# Designing a minibinder for bis(5'-adenosyl)-triphosphatase

The target is bis(5'-adenosyl)-triphosphatase, a nucleotide-cleaving enzyme from jawed vertebrates. The site consists of its N-terminal segment and neighbouring loops, strands and helices. Every structure and binding outcome described here is a computational prediction, not a measurement.

Target sequence: MSFRFGQHLIKPSVVFLKTELSFALVNRKPVVPGHVLVCPLRPVERFRDLHPDEVADLFQVTQRVGTVVEKHFQGTSITFSMQDGPEAGQTVKHVHVHVLPRKAGDFPRNDNIYDELQKHDREEEDSPAFWRSEKEMAAEAEALRVYFQA

Starting 90-residue binder: GPPEELYEFAEYLASTVEAMVELKAELVAEGETSFPELDALANDIVELRLRMEREGDRDGVLPELEERLDRIIDAYMAVLHRHDPEDRWQ

Structure prediction before any mutation:
């Protein structure tokens, strides 16, 4: 199965969980350690256009992923964020849930995370020079896969 | 096994073509008339498909084709980034 994230082609090496309707991948520009994404397999732009079984699977996977990244990255809370539509900050036209493990003191204010999700698009060039290497991303995905093995 | 791996590789080729066709359609709608980078990548994919169909089950061939497809994907992503810098993976 190939993985689409909007127009992006996602290599299997950075995907750490796949169900029949959803997948989870590590991020190339994480805002905090453990910032990962959960997406439906079907490249649907808007949340309201997901089928009921897609909604259910997406949030079941999101819950499982949140539990794992909180443990793995030694967080004590989780921020979940979905930016649905351009005014909400959606830049990739594909439903996705940001999963961000949180720790006490990670930001001066707890809601700074939302500004950070918006801010990196505006203040730095989005180019390969600022991305994590594929090797780093693949290593993180491999480490996370261990938690989902039966 | 090897048949399952060949099937997955064929799906990758198809997904790559679909993405390139979609990007090309967007560029046409914006008034572009020449797509030398995308056309070169499409030719590379045709060659990979022909090799997969002819030799895909021979030892060492599929890993080579996968590595070549990885490079094609990287080139496609560079084209996508230059033409739509706001469509960022976040």
């Amino acid at each position: 199965m190939s993985f689409r994230f909007g127009q992006h082609l996602i290599k299997p090496s950075v995907v750490f969980l796949k169900t029949e309707l959803s997948f989870a991948l590590v991020n190339r520009k994480p805002v905090v350690p453990g910032h990962v994404l959960v997406c439906p397999l079907r490249p649907v732009e808007r949340f309201r256009d997901l089928h009921p079984d897609e909604v259910a699977d997406l949030f079941q996977v999101t819950q499982r992923v949140g539990t794992v990244v909180e443990k793995h990255f030694q967080g004590t809370s989780i921020t979940f964020s979905m930016q649905d539509g351009p005014e909400a900050g959606q830049t990739v036209k594909h439903v996705h849930v940001h999963v961000l493990p949180r720790k006490a003191g990670d930001f001066p204010r707890n809601d700074n995370i939302y500004d950070e999700l918006q801010k990196h698009d505006r203040e730095e060039e989005d180019s390969p020079a600022f991305w994590r290497s594929e090797k780093e991303m693949a290593a993180e995905a491999e480490a996370l896969r261990v938690y989902f093995q039966a | 096994g090897p048949p399952e791996e060949l099937y997955e590789f064929a799906e990758y080729l198809a997904s790559t073509v679909e993405a390139m066709v979609e990007l090309k359609a967007e560029l046409v709608a914006e008034g572009e008339t020449s797509f030398p980078e995308l056309d070169a990548l499409a030719n590379d994919i045709v060659e990979l498909r022909l090799r997969m169909e002819r030799e895909g089950d021979r030892d060492g061939v599929l890993p080579e084709l996968e590595e070549r497809l990885d490079r094609i994907i990287d080139a496609y992503m560079a084209v996508l980034h230059r033409h739509d810098p706001e469509d960022r993976w976040q």

Labels such as K11 always denote target residues, while binder residues are given by position. Each round is compared with the parent, the best design so far, and its substitutions carry forward only if it becomes the new parent.

## Round 1: M to N at position 77

What does a smaller, polar residue do in helix 3?

Result: It is expected to enhance affinity, and this design becomes the parent. Methionine packs against H8, whereas asparagine hydrogen-bonds to the L9 backbone. An exposed backbone probably suits a short polar partner.

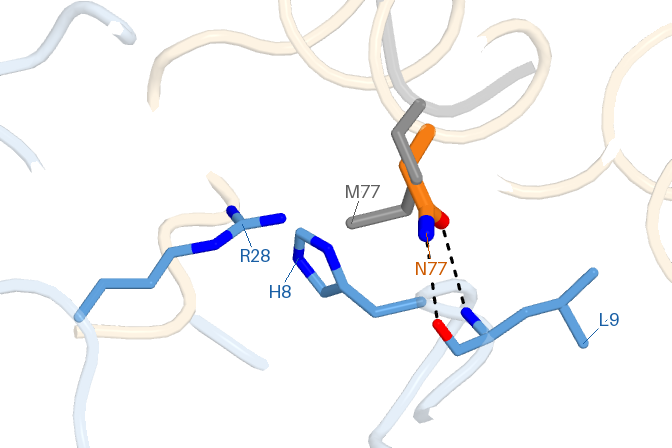
M to N at position 77 (old side chain gray, new orange), with target residues H8, L9 and R28 in blue. In every panel, a dashed line is a polar contact in that particular model; the text counts only contacts that most of the models share.

## Round 2: A to V at position 19, L to N at 23, D to Y at 70

How do these changes in helices 1 and 3 fare?

Result: Predicted affinity holds steady. Valine adds R4 to its L9 contact, asparagine gains hydrogen bonds to R4 and Q7, and tyrosine reaches beyond K11 to P12 and S13. Position 80 loses H8, which may offset some of this.

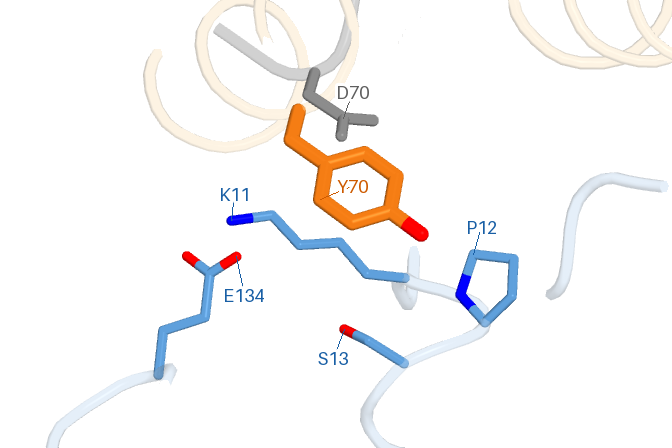
D to Y at position 70, with K11, P12, S13 and E134.

## Round 3: E to S at position 26, D to I at 70, D to T at 87

What follows from removing three acidic side chains?

Result: The set is expected to hurt. Isoleucine still touches K11, but serine gives up the Q7 hydrogen bond and threonine loses V92. Arginine 88 also loses its bonds to D121 and D126, so the cost may be shared.

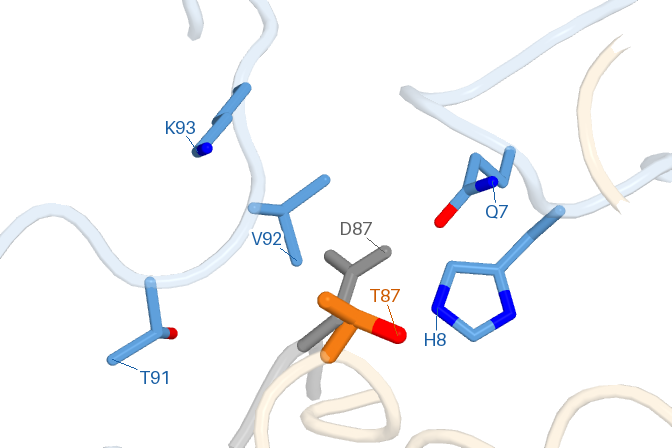
D to T at position 87, with Q7, H8, T91, V92 and K93.

## Round 4: T to I at position 16

Does a greasier side chain matter here in helix 1?

Result: No real change is predicted. Both residues are beta-branched and rest against L9, so isoleucine may simply do the same job.

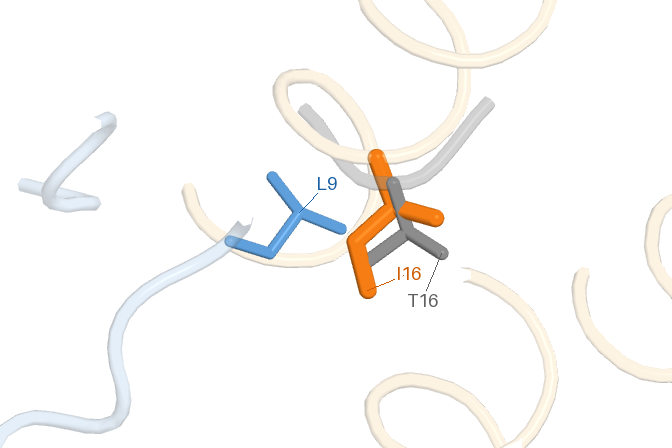
T to I at position 16, with L9.

## Round 5: R to M at position 88

What happens when the binder's tail loses this charge?

Result: The predicted effect is neutral. Arginine forms a salt bridge with D126 and a hydrogen bond to the D121 backbone. Methionine only packs against these two, while its backbone bonds to T91. The charge appears dispensable.

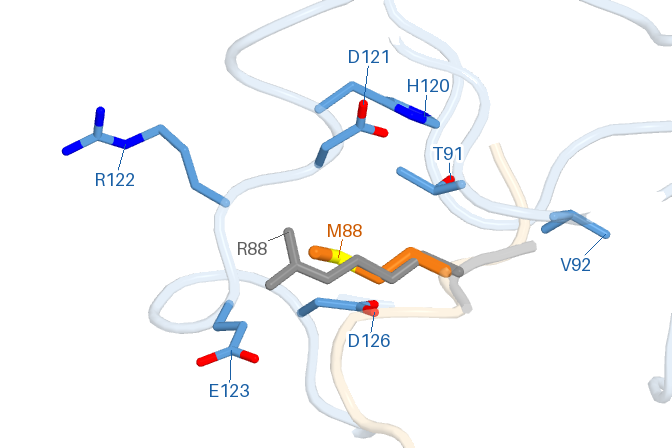
R to M at position 88, with T91, D121, E123 and D126.

## Round 6: T to K at position 16, A to E at 19, D to K at 74, H to I at 81

How do helices 1 and 3 take these substitutions?

Result: They are expected to reduce affinity. No reliable pose emerges, so only the old contacts offer clues. Positions 16 and 19 put charges beside hydrophobic L9, position 74 turns a salt bridge with K11 into possible repulsion, and isoleucine cannot make histidine's side-chain hydrogen bonds near D126.

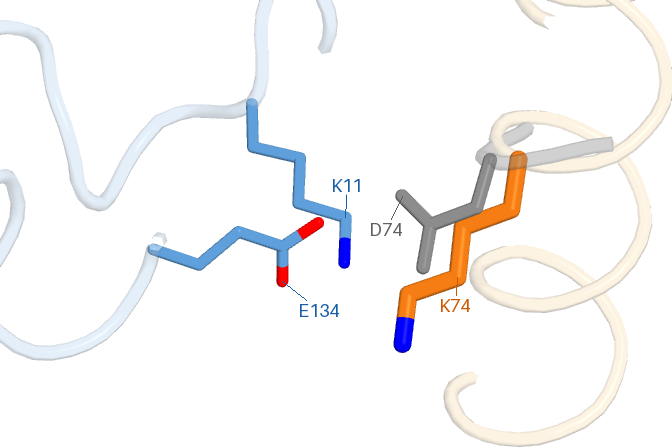
D to K at position 74, with K11 and E134.

## Round 7: T to L at position 16

How does leucine compare at this helix 1 position?

Result: It gives a predicted loss. Leucine still packs against L9, so the contacts do not explain the drop. Since isoleucine is tolerated, a beta-branched shape may fit better.

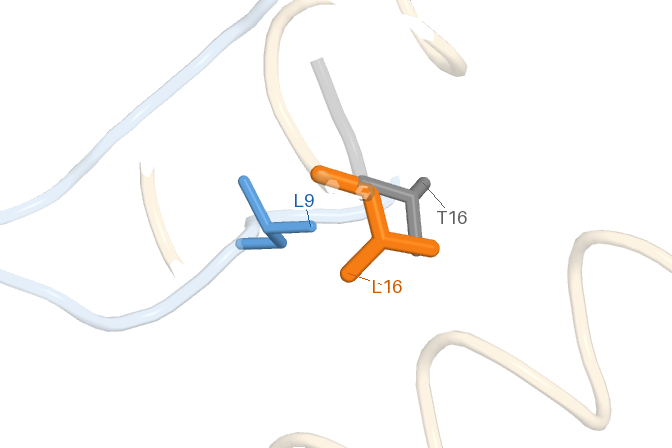
T to L at position 16, with L9.

## Round 8: D to R at position 74, R to H at 88, Q to I at 90

What comes of changing helix 3 and the tail together?

Result: A large loss is predicted, with no dependable pose. The substitutions remove the partners in the K11 and D126 salt bridges, along with glutamine's hydrogen bond to D121. As in round 6, a positive charge near K11 is a suspect, though it is never tested alone.

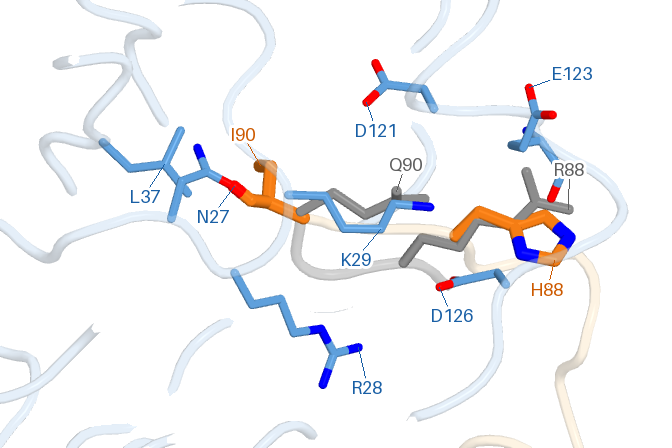
Q to I at position 90 and R to H at 88, with N27, K29, D121 and D126.

## Round 9: L to F at position 80

What does an aromatic ring do here in helix 3?

Result: Affinity is expected to stay about level. Phenylalanine covers Q7 and H8 as leucine does, and aspartate 87 gains a hydrogen bond to H8. Either hydrophobic residue seems to fit.

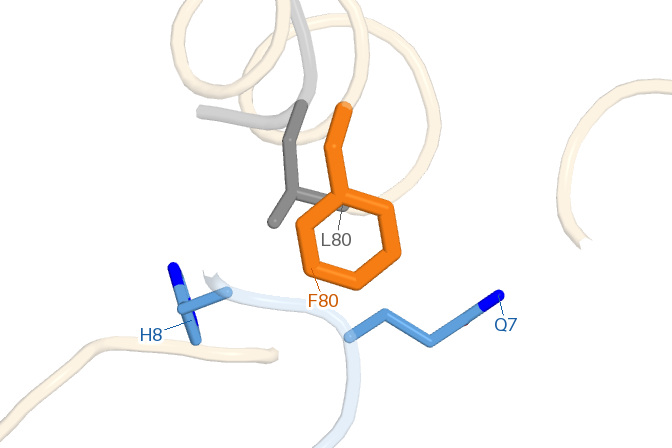
L to F at position 80, with Q7 and H8.

## Round 10: S to M at position 15, E to L at 18, L to F at 48, R to M at 88

How do hydrophobic substitutions in helix 1, helix 2 and the tail fare?

Result: The combination is expected to help and becomes the parent. Methionine 15 trades serine's hydrogen bond to S2 for packing across S2, F3, R4 and L9. Tyrosine 12 gains hydrogen bonds to the F3 and I10 backbones.

Positions 18 and 48 make no lasting target contact, and methionine 88, again against D121 and D126, is neutral alone. A flexible side chain filling space at position 15 is therefore a plausible but unproven cause.

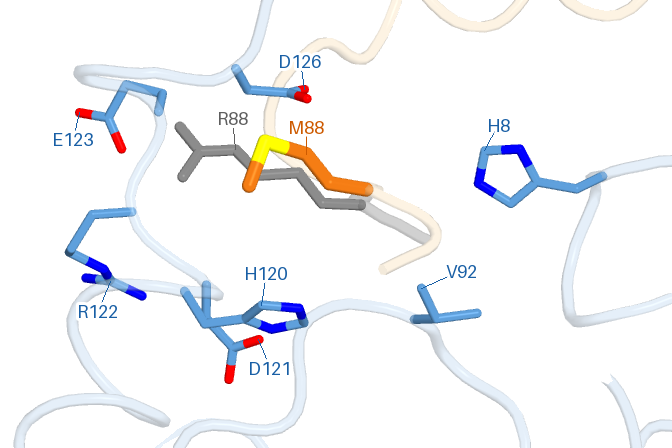
R to M at position 88, with D121, R122, E123 and D126.

## Round 11: A to V at position 19, L to F at 80, Q to G at 90

What happens with two larger side chains and a terminal glycine?

Result: This is a large predicted gain, and the design becomes the parent. Valine reaches L9, which alanine hardly touches, and phenylalanine keeps Q7 and H8. Glycine gives up glutamine's contacts with H120 and D121 but bonds through its backbone to N27 and H98.

Losing the side chain may let the tail settle more closely. The other two substitutions appear in earlier neutral rounds, but on a different parent, so glycine cannot take sole credit.

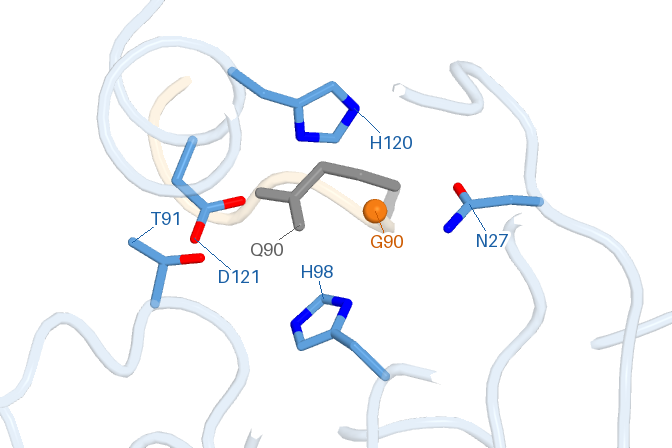
Q to G at position 90, with N27, H98, H120 and D121.

## Round 12: Y to E at position 12, T to I at 16, G to P at 56

How do two helix 1 changes and a loop proline fare?

Result: Together they are expected to reduce affinity. Glutamate bonds to S2 but loses tyrosine's packing on P12 and its bonds to F3 and I10, a likely cost. Isoleucine keeps L9, and proline lies away from the interface.

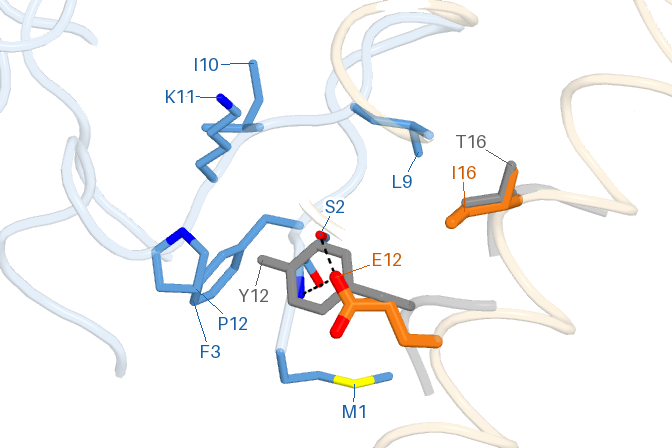
Y to E at position 12 and T to I at 16, with S2, F3, L9, I10 and P12.

## Round 13: Y to E at position 12, R to A at 51, E to K at 86

What if glutamate 12 accompanies changes in helix 2 and the tail?

Result: Predicted affinity falls sharply. Glutamate touches only S2, and methionine 15 loses S2 and F3, suggesting a looser hold on the target's N-terminus. Positions 51 and 86 have little or no target contact, though indirect effects are possible.

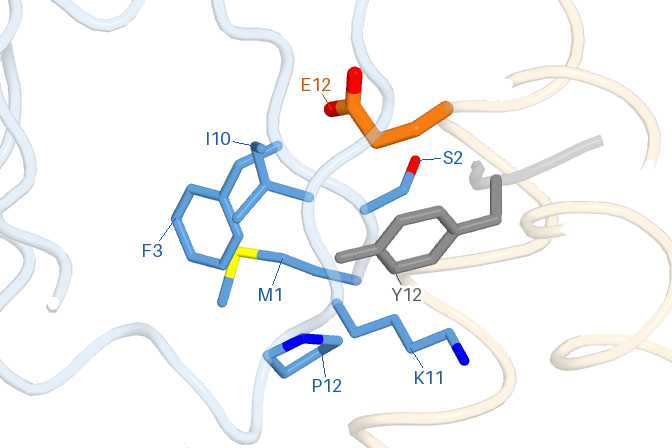
Y to E at position 12, with S2, F3, I10 and P12.

## Round 14: Y to F at position 12, T to I at 16, V to I at 19, E to M at 22

How does a more hydrophobic helix 1 face perform?

Result: It is expected to hurt badly. Lacking the hydroxyl, phenylalanine loses the F3 and I10 hydrogen bonds, and methionine 22 forfeits the R4 salt bridge. Position 16 keeps L9, but isoleucine 19 only grazes it. This face seems to need its polar anchors.

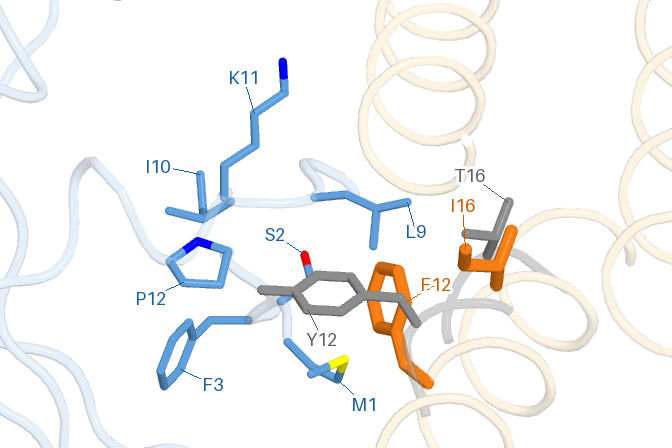
Y to F at position 12 and T to I at 16, with S2, F3, L9 and I10.

## Round 15: Y to E at position 12, L to E at 18, R to Y at 49

What do two helix 1 glutamates and a helix 2 tyrosine do?

Result: The outcome is a predicted loss. Glutamate 18 gains a salt bridge with R4, but glutamate 12 again loses F3, I10 and P12. Position 49 stays clear of the target.

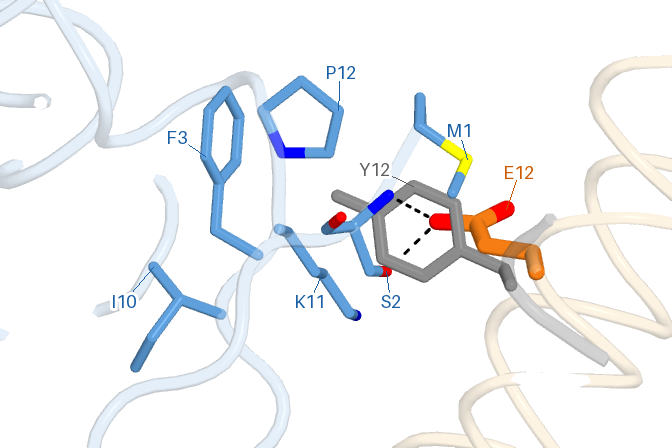
Y to E at position 12, with S2, F3, I10 and P12.

## Round 16: L to E at position 18

What does this helix 1 glutamate do alone?

Result: Predicted affinity is essentially unchanged. It forms the R4 salt bridge where leucine has no contact, but glutamate 22 may already satisfy that charge. This points to position 12 or 49 as the cost in round 15.

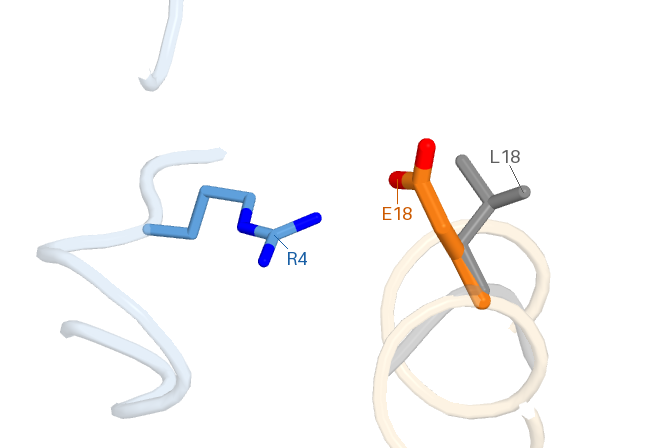
L to E at position 18, with R4.

## Round 17: E to Y at position 22, H to Y at 81, D to Q at 87

How do larger, neutral residues in helices 1 and 3 and the tail fare?

Result: They are expected to reduce affinity greatly. Tyrosine 22 loses the R4 salt bridge, and tyrosine 81 keeps W131 and the D126 backbone bond but no longer packs on D126. Glutamine reaches K93 while dropping a hydrogen bond to H8. Any of these could contribute.

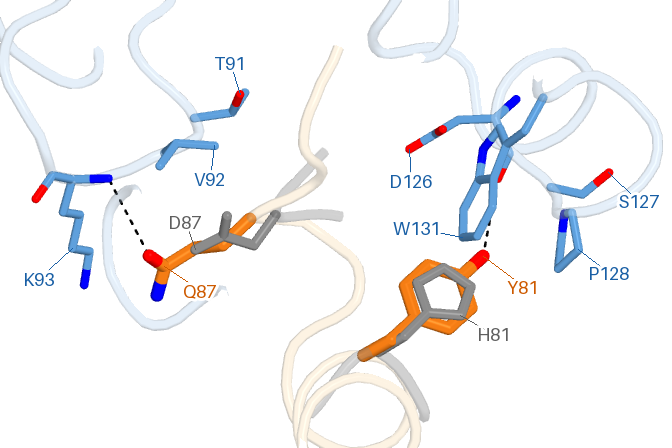
D to Q at position 87 and H to Y at 81, with V92, K93, D126 and W131.

## Round 18: D to Q at position 70, Y to R at 76, H to I at 81, M to H at 88

What follows from three helix 3 changes and one in the tail?

Result: A steep loss is predicted, and the pose is too uncertain to read. In the parent, position 70 pairs with K11, 76 holds Q7 and L9, 81 meets D126 and W131, and 88 lies against D121 and D126. Disturbing them all may remove too much support.

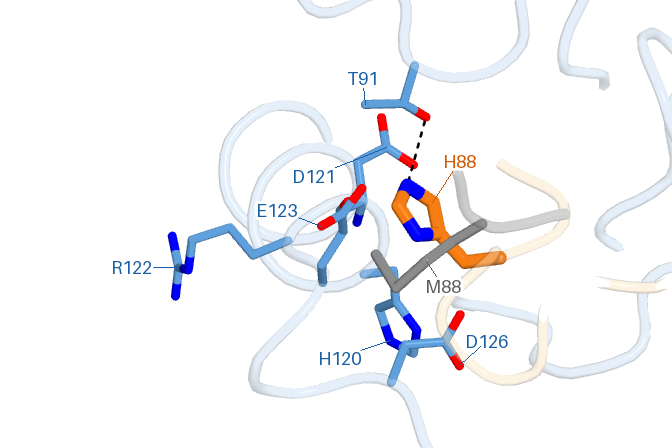
M to H at position 88, with D121, E123 and D126.

## The final design

The best design comes from round 11. It has a confidently modelled interface and a large predicted gain over the start.

Final sequence: GPPEELYEFAEYLAMTVLVMVELKAELVAEGETSFPELDALANDIVEFRLRMEREGDRDGVLPELEERLDRIIDAYNAVFHRHDPEDMWG

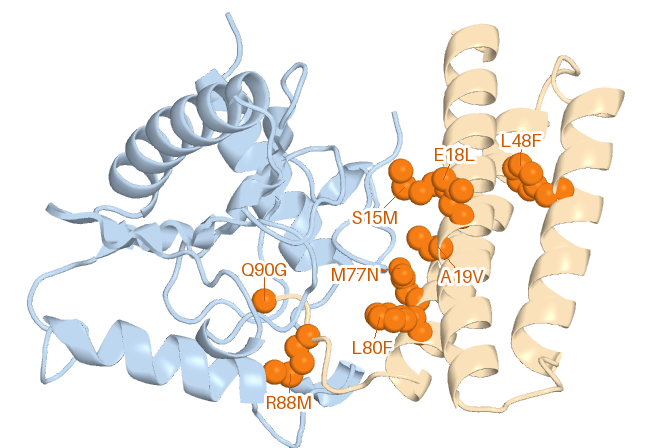
The final complex, with the target pale blue, the binder pale orange and side chains that differ from the start as orange spheres.

## What this target wants

The predictions favor a binder that surrounds L9 with uncharged side chains and hydrogen-bonds to the nearby target backbone. In helix 1, that means tyrosine at 12, methionine at 15, a beta-branched residue at 16 and valine at 19, with glutamate at 22 facing R4. In helix 3, it means isoleucine at 73, tyrosine at 76, asparagine at 77 and a hydrophobic residue at 80. Aspartates at 70 and 74 pair with K11, and histidine 81 meets D126 and W131.

In the tail, the models favor aspartate 87 beside H8 and glycine at 90, while 88 accepts arginine or methionine. Tryptophan 89, never varied, sits among F5, I10, V14, L25, R28 and M137.

The predictions argue against leucine at 16. Less directly, because these changes come only in combinations, they also argue against replacing tyrosine 12, glutamate 22, histidine 81 or aspartate 87, and against a positive charge at 74.